# Fitting a minibinder to a ChaC-like protein

The site on this ChaC-like protein from Rhodobacterales posed a mixed chemical problem. Acidic side chains and exposed backbone lay beside a leucine- and proline-rich patch and arginine-bearing loops, so a binder had to cover nonpolar surface while giving the polar groups partners. All structures and binding changes described here were computed rather than measured.

Target sequence: MGEFFGYGSLVNLATHDYPGARPVKVRGWARAWRHTALREVAFLTAVPQDGAELDGVVAQVPGGDWDALDLREAAYLRLVLPEGPSIYHIPEGHHAPASRAHPVLLSYLDTVVQGYLQLFGQDGVDRFFATTQGWDAPIRDDRAAPVYPRAQGLTAEETALVDRKLREIGATRL

Starting minibinder, 68 residues: DDDDDEEEEEEEKEELKKEYFSELKELREIYRHAAKKNKENSSTYEYIERFFEVARELIKKADPDPFN

The binder's first helix ran from the target's Asp67 and Asp70 toward Leu79 and His89. Its second helix covered target Leu38, Leu77, Pro91 and His94, and its tail reached target Arg39 and Arg150. Each mutant was made from the template, the best binder design up to that point.

## Mutant 1: p.Glu49Asp + p.Asp63Glu

The p.Glu49Asp + p.Asp63Glu change seemed to hurt predicted binding badly. Binder Glu49, on the second helix, had hydrogen-bonded to target His94, while Asp63 in the binder's tail only grazed target Arg39. The mutant could not be placed reliably. Both charges were conserved, suggesting that side-chain length or backbone preference mattered at one or both positions.

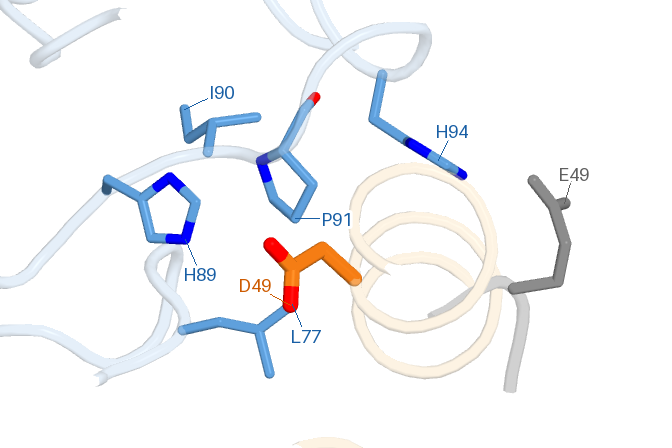
p.Glu49Asp overlaid on the template's pose, with the old side chain gray, the new one orange and target residues including Pro91 and His94 blue. The close-ups each come from a single predicted structure, whose polar contacts are dashed; only those that persist from model to model count as bonds in the text.

## Mutant 2: p.Tyr31Arg + p.Asp65Glu

The p.Tyr31Arg + p.Asp65Glu mutant was annotated as probably a worse binder in the model. Binder Tyr31 had rested against target Leu77, Leu79 and Pro91 and hydrogen-bonded to His89; binder Asp65 had formed a salt bridge with target Arg150. No dependable pose emerged. Arginine may have suited the nonpolar patch poorly, though the longer acid could also have contributed.

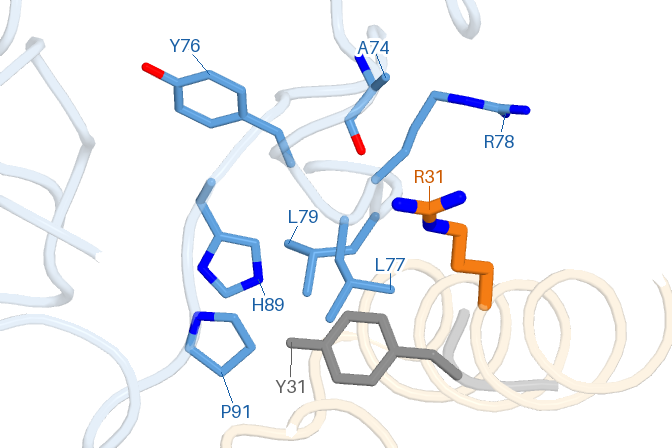
p.Tyr31Arg overlaid on the template's pose, near target Leu77, Leu79, His89 and Pro91.

## Mutant 3: p.Glu29Trp + p.Pro66Ile

Per the model, binding after p.Glu29Trp + p.Pro66Ile moved sharply downward from the template. Binder Glu29, on the first helix, had no lasting contact, whereas the tail's Pro66 had touched target Pro149 and bonded through its backbone to target Arg39. The mutant's placement was uncertain. Losing proline's rigidity or exposing a large indole could each have been costly.

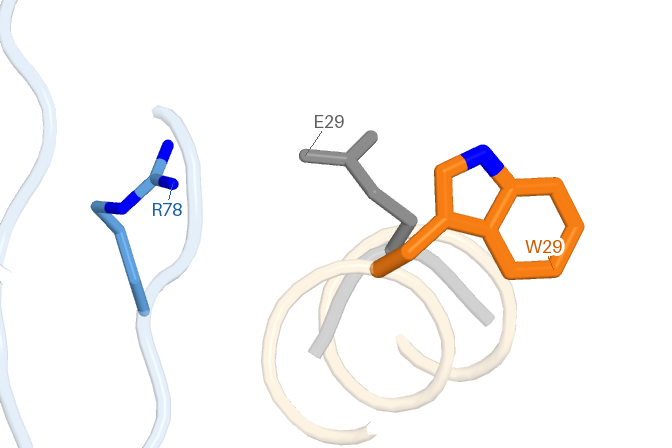
p.Glu29Trp overlaid on the template's pose, near target Arg78.

## Mutant 4: p.Phe52Glu

For the p.Phe52Glu mutant, binding was predicted to deteriorate greatly. Binder Phe52, on the second helix, had nestled among target Leu38, Ile90, Pro91 and His94, and without it no convincing complex was found. Glutamate presumably gave up hydrophobic packing and put a charge where shedding water would be expensive.

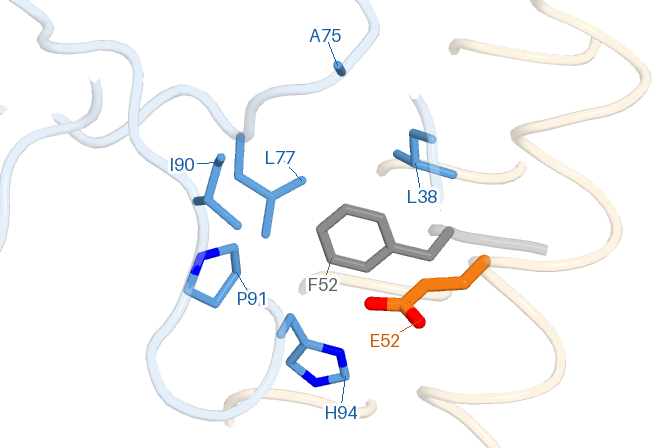
p.Phe52Glu with target Leu38, Ile90, Pro91 and His94.

## Mutant 5: p.Tyr45Gln

The p.Tyr45Gln change seemed to help predicted binding, and this mutant replaced the starting design as the template. On the binder's second helix, Tyr45 had leaned on target His94; Gln45 hydrogen-bonded to it instead, while binder Glu49 lost its own bond to that histidine. An amide may have matched the imidazole better, although the tail's contacts also shifted.

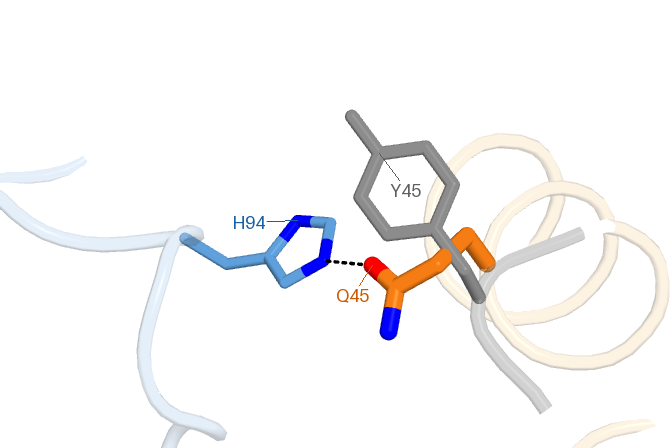
p.Tyr45Gln beside target His94.

## Mutant 6: p.Phe51Leu

The prediction marked p.Phe51Leu as probably a much worse binder. Binder Phe51, on the second helix, had lain against target Tyr76 and Leu77, and the mutant had no trustworthy pose. Since leucine is also hydrophobic, the size or flat shape of the ring was likely important.

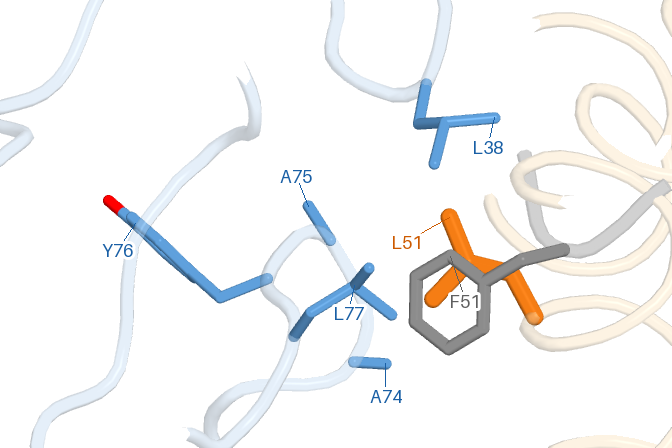
p.Phe51Leu with target Tyr76 and Leu77.

## Mutant 7: p.Leu24Arg

Relative to the template, modelled binding moved downward after p.Leu24Arg. Binder Leu24, on the first helix, had lacked a persistent contact. Arg24 formed a salt bridge with target Asp70 and bonded to the target backbone at Glu73 and Tyr76, but approached the positive target Arg78. Meanwhile binder Lys25 lost its bridge to target Asp67, and binder Arg28 lost its backbone bond and packing with target Asp70. The new arginine apparently competed with its neighbours.

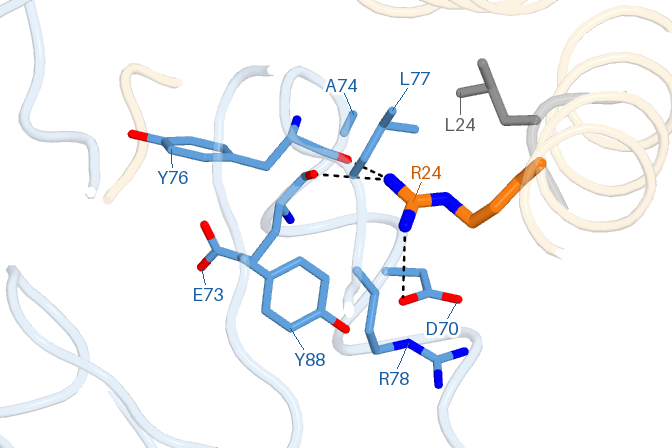
p.Leu24Arg with target Asp70, Glu73, Tyr76 and Arg78.

## Mutant 8: p.Lys25Gln

For the p.Lys25Gln mutant, binding was predicted to improve, and it became the template. On the binder's first helix, Lys25 had formed a salt bridge with target Asp67. Gln25 hydrogen-bonded to both target Asp67 and Asp70 and rested against the latter. An amide spanning these acids may have been worth more than a flexible, exposed ion pair.

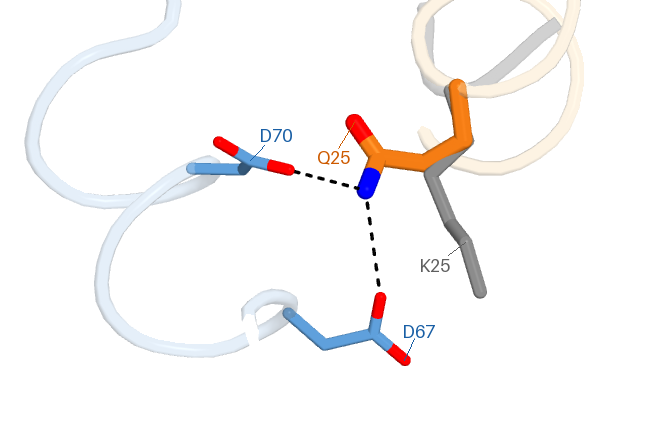
p.Lys25Gln with target Asp67 and Asp70.

## Mutant 9: p.Phe21Leu + p.Gln25Tyr

The p.Phe21Leu + p.Gln25Tyr change seemed to hurt computed binding severely. Binder Leu21 kept the phenylalanine's contacts with target Asp67, Asp70 and Leu71, but binder Tyr25 only brushed target Asp70 and Arg78. The missing glutamine hydrogen bonds offered a plausible explanation, although the smaller side chain at position 21 could not be cleared.

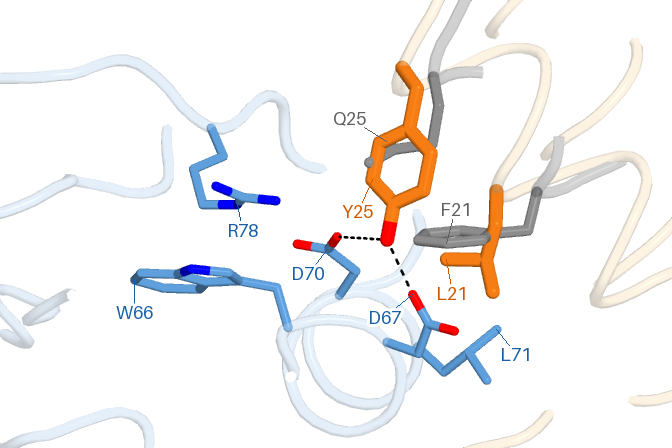
p.Phe21Leu + p.Gln25Tyr, with the template overlaid on the new pose, near target Asp67, Asp70, Leu71 and Arg78.

## Mutant 10: p.Phe51Trp + p.Asp65Ser

The computed annotation for p.Phe51Trp + p.Asp65Ser read: probably a far worse binder. Binder Trp51 retained target Tyr76 and Leu77 and also reached Leu38, Ala74 and Ala75. However, binder Tyr31 lost its packing against target His89 and Pro91, and binder Gln45 its bond to target His94. Tail position 65 made only glancing contact before and after. The bulky indole may have displaced the helices, but its effect was not isolated.

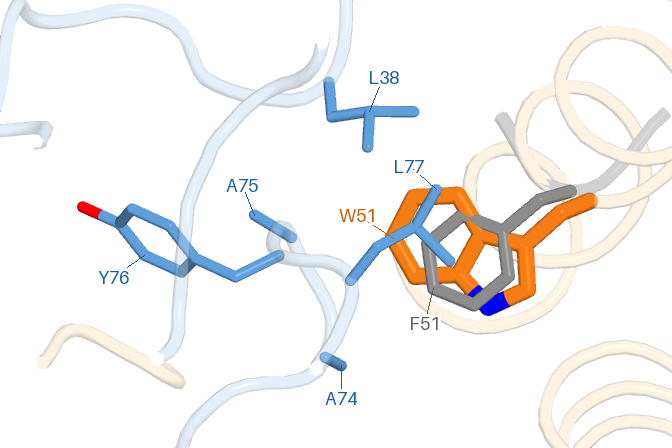
p.Phe51Trp with target Leu38, Ala74, Ala75, Tyr76 and Leu77.

## Mutant 11: p.Arg56Lys + p.Pro64Asp

Per the model, binding moved upward after p.Arg56Lys + p.Pro64Asp, and both mutations entered the template. On the binder's second helix, Lys56 lay against target Leu38 as arginine had, while tail position 64 had no stable contact in either design. Further along, the backbone of binder Pro66 gained a bond to target Arg150, and binder Phe67 settled against target Leu71 and Arg72. Removing a proline may have let the tail rearrange, but neither mutation could be credited alone.

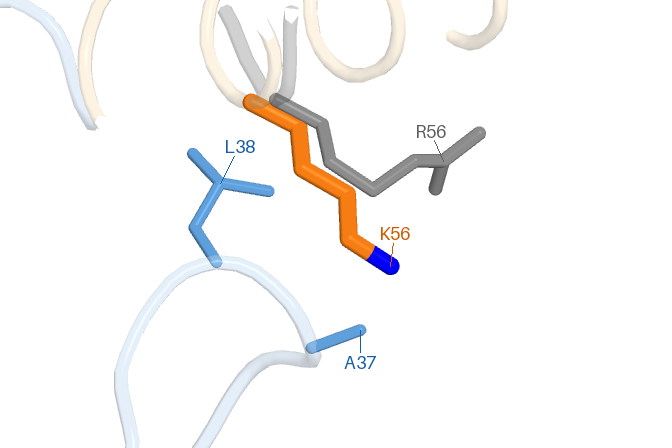
p.Arg56Lys with target Ala37 and Leu38.

## Mutant 12: p.Leu24Lys + p.Phe67Trp

The p.Leu24Lys + p.Phe67Trp change seemed to do heavy damage to predicted binding. In the template, binder Leu24 touched target Ala74, and binder Phe67 met target Leu71, Arg72 and Ala74. The mutant could not be positioned with confidence. A positive charge at 24 may again have been unwelcome, or the indole may have crowded the tail.

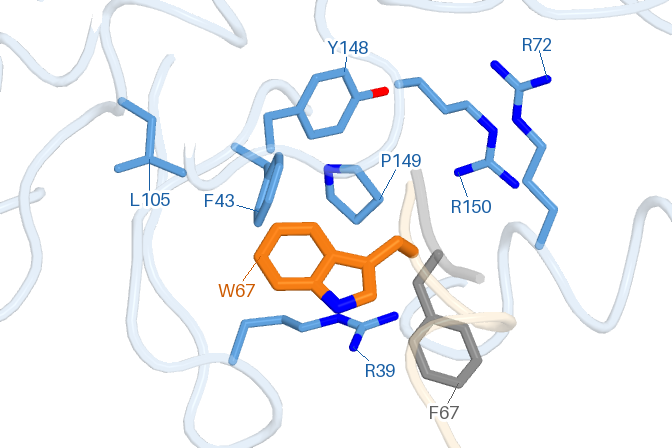
p.Phe67Trp with target Arg39, Phe43, Arg72 and Arg150.

## Mutant 13: p.Glu49Pro

For the p.Glu49Pro mutant, binding was expected to deteriorate. Binder Pro49 sat against target His94, which the glutamate had by then only skimmed. Yet along the same helix, binder Gln45, Phe52 and Ile59 lost contacts with target His94, Leu77 and Leu38, respectively. Proline lacks the backbone hydrogen needed for helical bonding and probably distorted this segment.

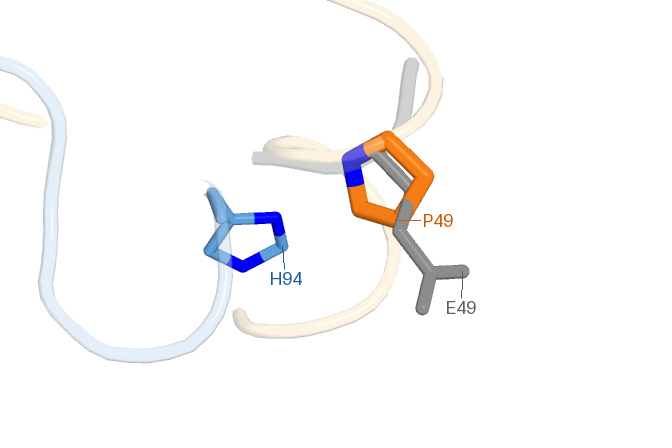
p.Glu49Pro beside target His94.

## Mutant 14: p.Ile48Ala

The model marked p.Ile48Ala as probably a neutral change, and it was not kept. Binder Ile48, on the second helix, had touched target Leu77, Pro91 and His94; alanine retained only His94. Binder Tyr31 also lost some packing, and binder Gln45 its hydrogen bond. The contacts did not explain why these losses were tolerated, which cautioned against treating that bond as essential.

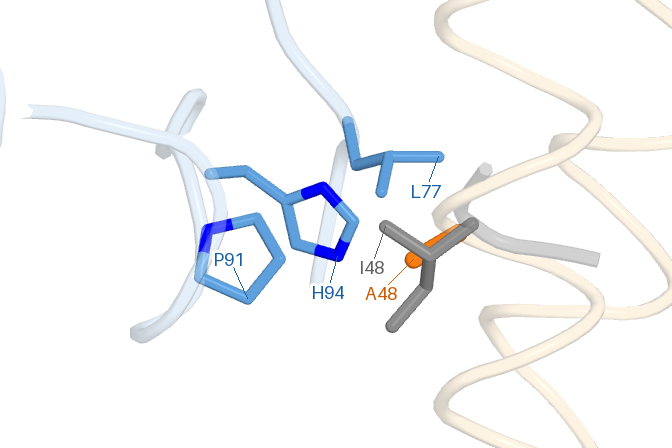
p.Ile48Ala with target Leu77, Pro91 and His94.

## Mutant 15: p.Gln25Lys + p.Asp65Leu

After p.Gln25Lys + p.Asp65Leu, computed binding fell below the template's. Binder Lys25 recovered its salt bridge to target Asp67 at the expense of glutamine's hydrogen bonds. Binder Asp65, which in this template paired with target Arg39 and touched Pro149, gave way to a leucine that scarcely reached target Leu71. The result agreed with mutant 8, though either mutation could have contributed.

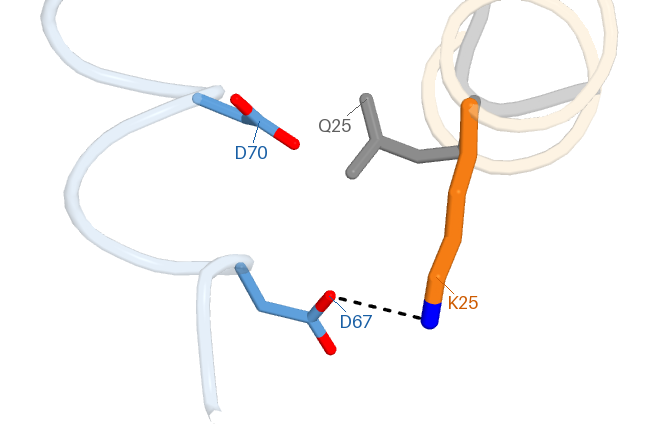
p.Gln25Lys with target Asp67 and Asp70.

## Mutant 16: p.Arg32Gln

For the p.Arg32Gln mutant, predicted binding persisted about unchanged, and the template stayed. On the binder's first helix, Arg32 had touched target Val80; Gln32 instead lay against target Arg78 and hydrogen-bonded to its backbone. This looked like an even exchange at the edge of the interface.

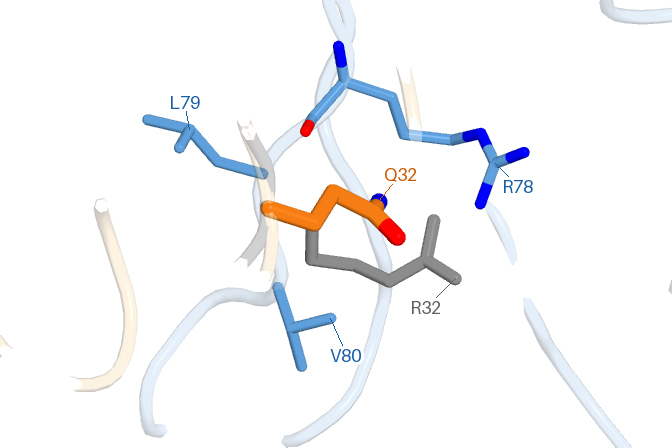
p.Arg32Gln with target Arg78, Leu79 and Val80.

## Mutant 17: p.Phe67Leu

The p.Phe67Leu change seemed to do essentially nothing to modelled binding and was not carried forward. The binder side chain moved from target Leu71, Arg72 and Ala74 to target Arg39 and Phe43, while its backbone remained bonded to target Arg150. The tail apparently could find alternative packing for a smaller hydrophobic residue.

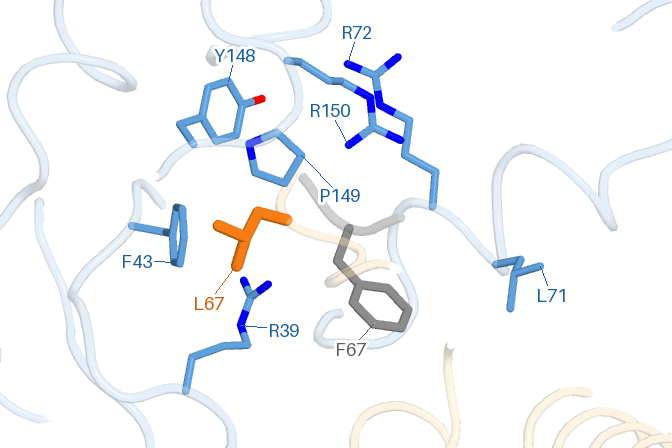
p.Phe67Leu with target Arg39, Phe43, Leu71, Arg72 and Arg150.

## Mutant 18: p.Phe21Lys + p.Ala35Ser

The prediction for p.Phe21Lys + p.Ala35Ser was logged as probably a far worse binder. Binder Phe21 had covered target Asp67, Asp70 and Leu71, but lysine found no lasting partner despite the acids there. Binder Ser35 lost alanine's faint touch on target Leu79, and binder Leu24 and Gln45 also lost contacts. Removing the ring seemed the likelier cause, though the mutations were not tested separately.

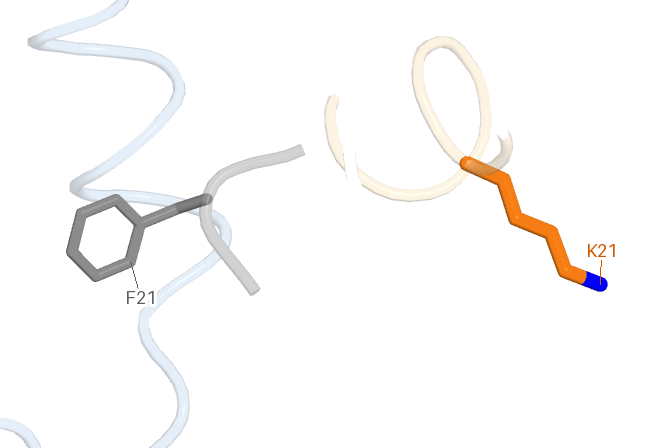
p.Phe21Lys, with the template overlaid on the new pose and no target residue near enough to draw.

## The resulting design

The best design overall was mutant 11, carrying p.Lys25Gln + p.Tyr45Gln + p.Arg56Lys + p.Pro64Asp. It was predicted to bind far better than the starting design, and its interface was modelled with confidence.

Final sequence: DDDDDEEEEEEEKEELKKEYFSELQELREIYRHAAKKNKENSSTQEYIERFFEVAKELIKKADDDPFN

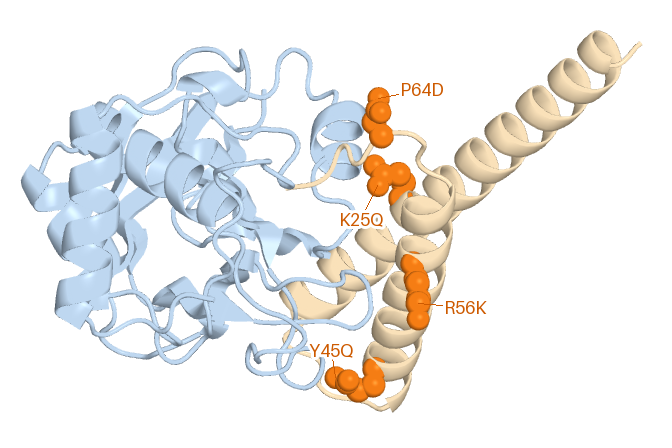
The final complex, with the target pale blue, the binder pale orange and side chains that differ from the start as orange spheres.

## What the predictions favored

The predictions favored an aromatic core on the binder: Phe51 against target Tyr76 and Leu77, and Phe52 among target Leu38, Ile90, Pro91 and His94. Single mutations supported both. Binder Phe21 near target Leu71 and binder Tyr31 near target His89 also appeared worth keeping, though that evidence came from paired mutations.

Around this core, neutral amides were favored, with binder Gln25 facing target Asp67 and Asp70, and binder Gln45 facing target His94. Binder Arg28, never mutated, held the target backbone at Asp70, Glu73 and Tyr76. Binder Lys56 and Asp64 were favored as a pair, with a tail that offered Asp65 to target Arg39 and its backbone to target Arg150. The binder tolerated glutamine at 32, alanine at 48 and leucine at 67.

The predictions disfavored an acid at binder position 52, a smaller and possibly a larger side chain at 51, a positive charge at 24, and proline within the second helix. Added contacts did not ensure better predicted binding, especially when neighbouring residues gave up theirs in exchange.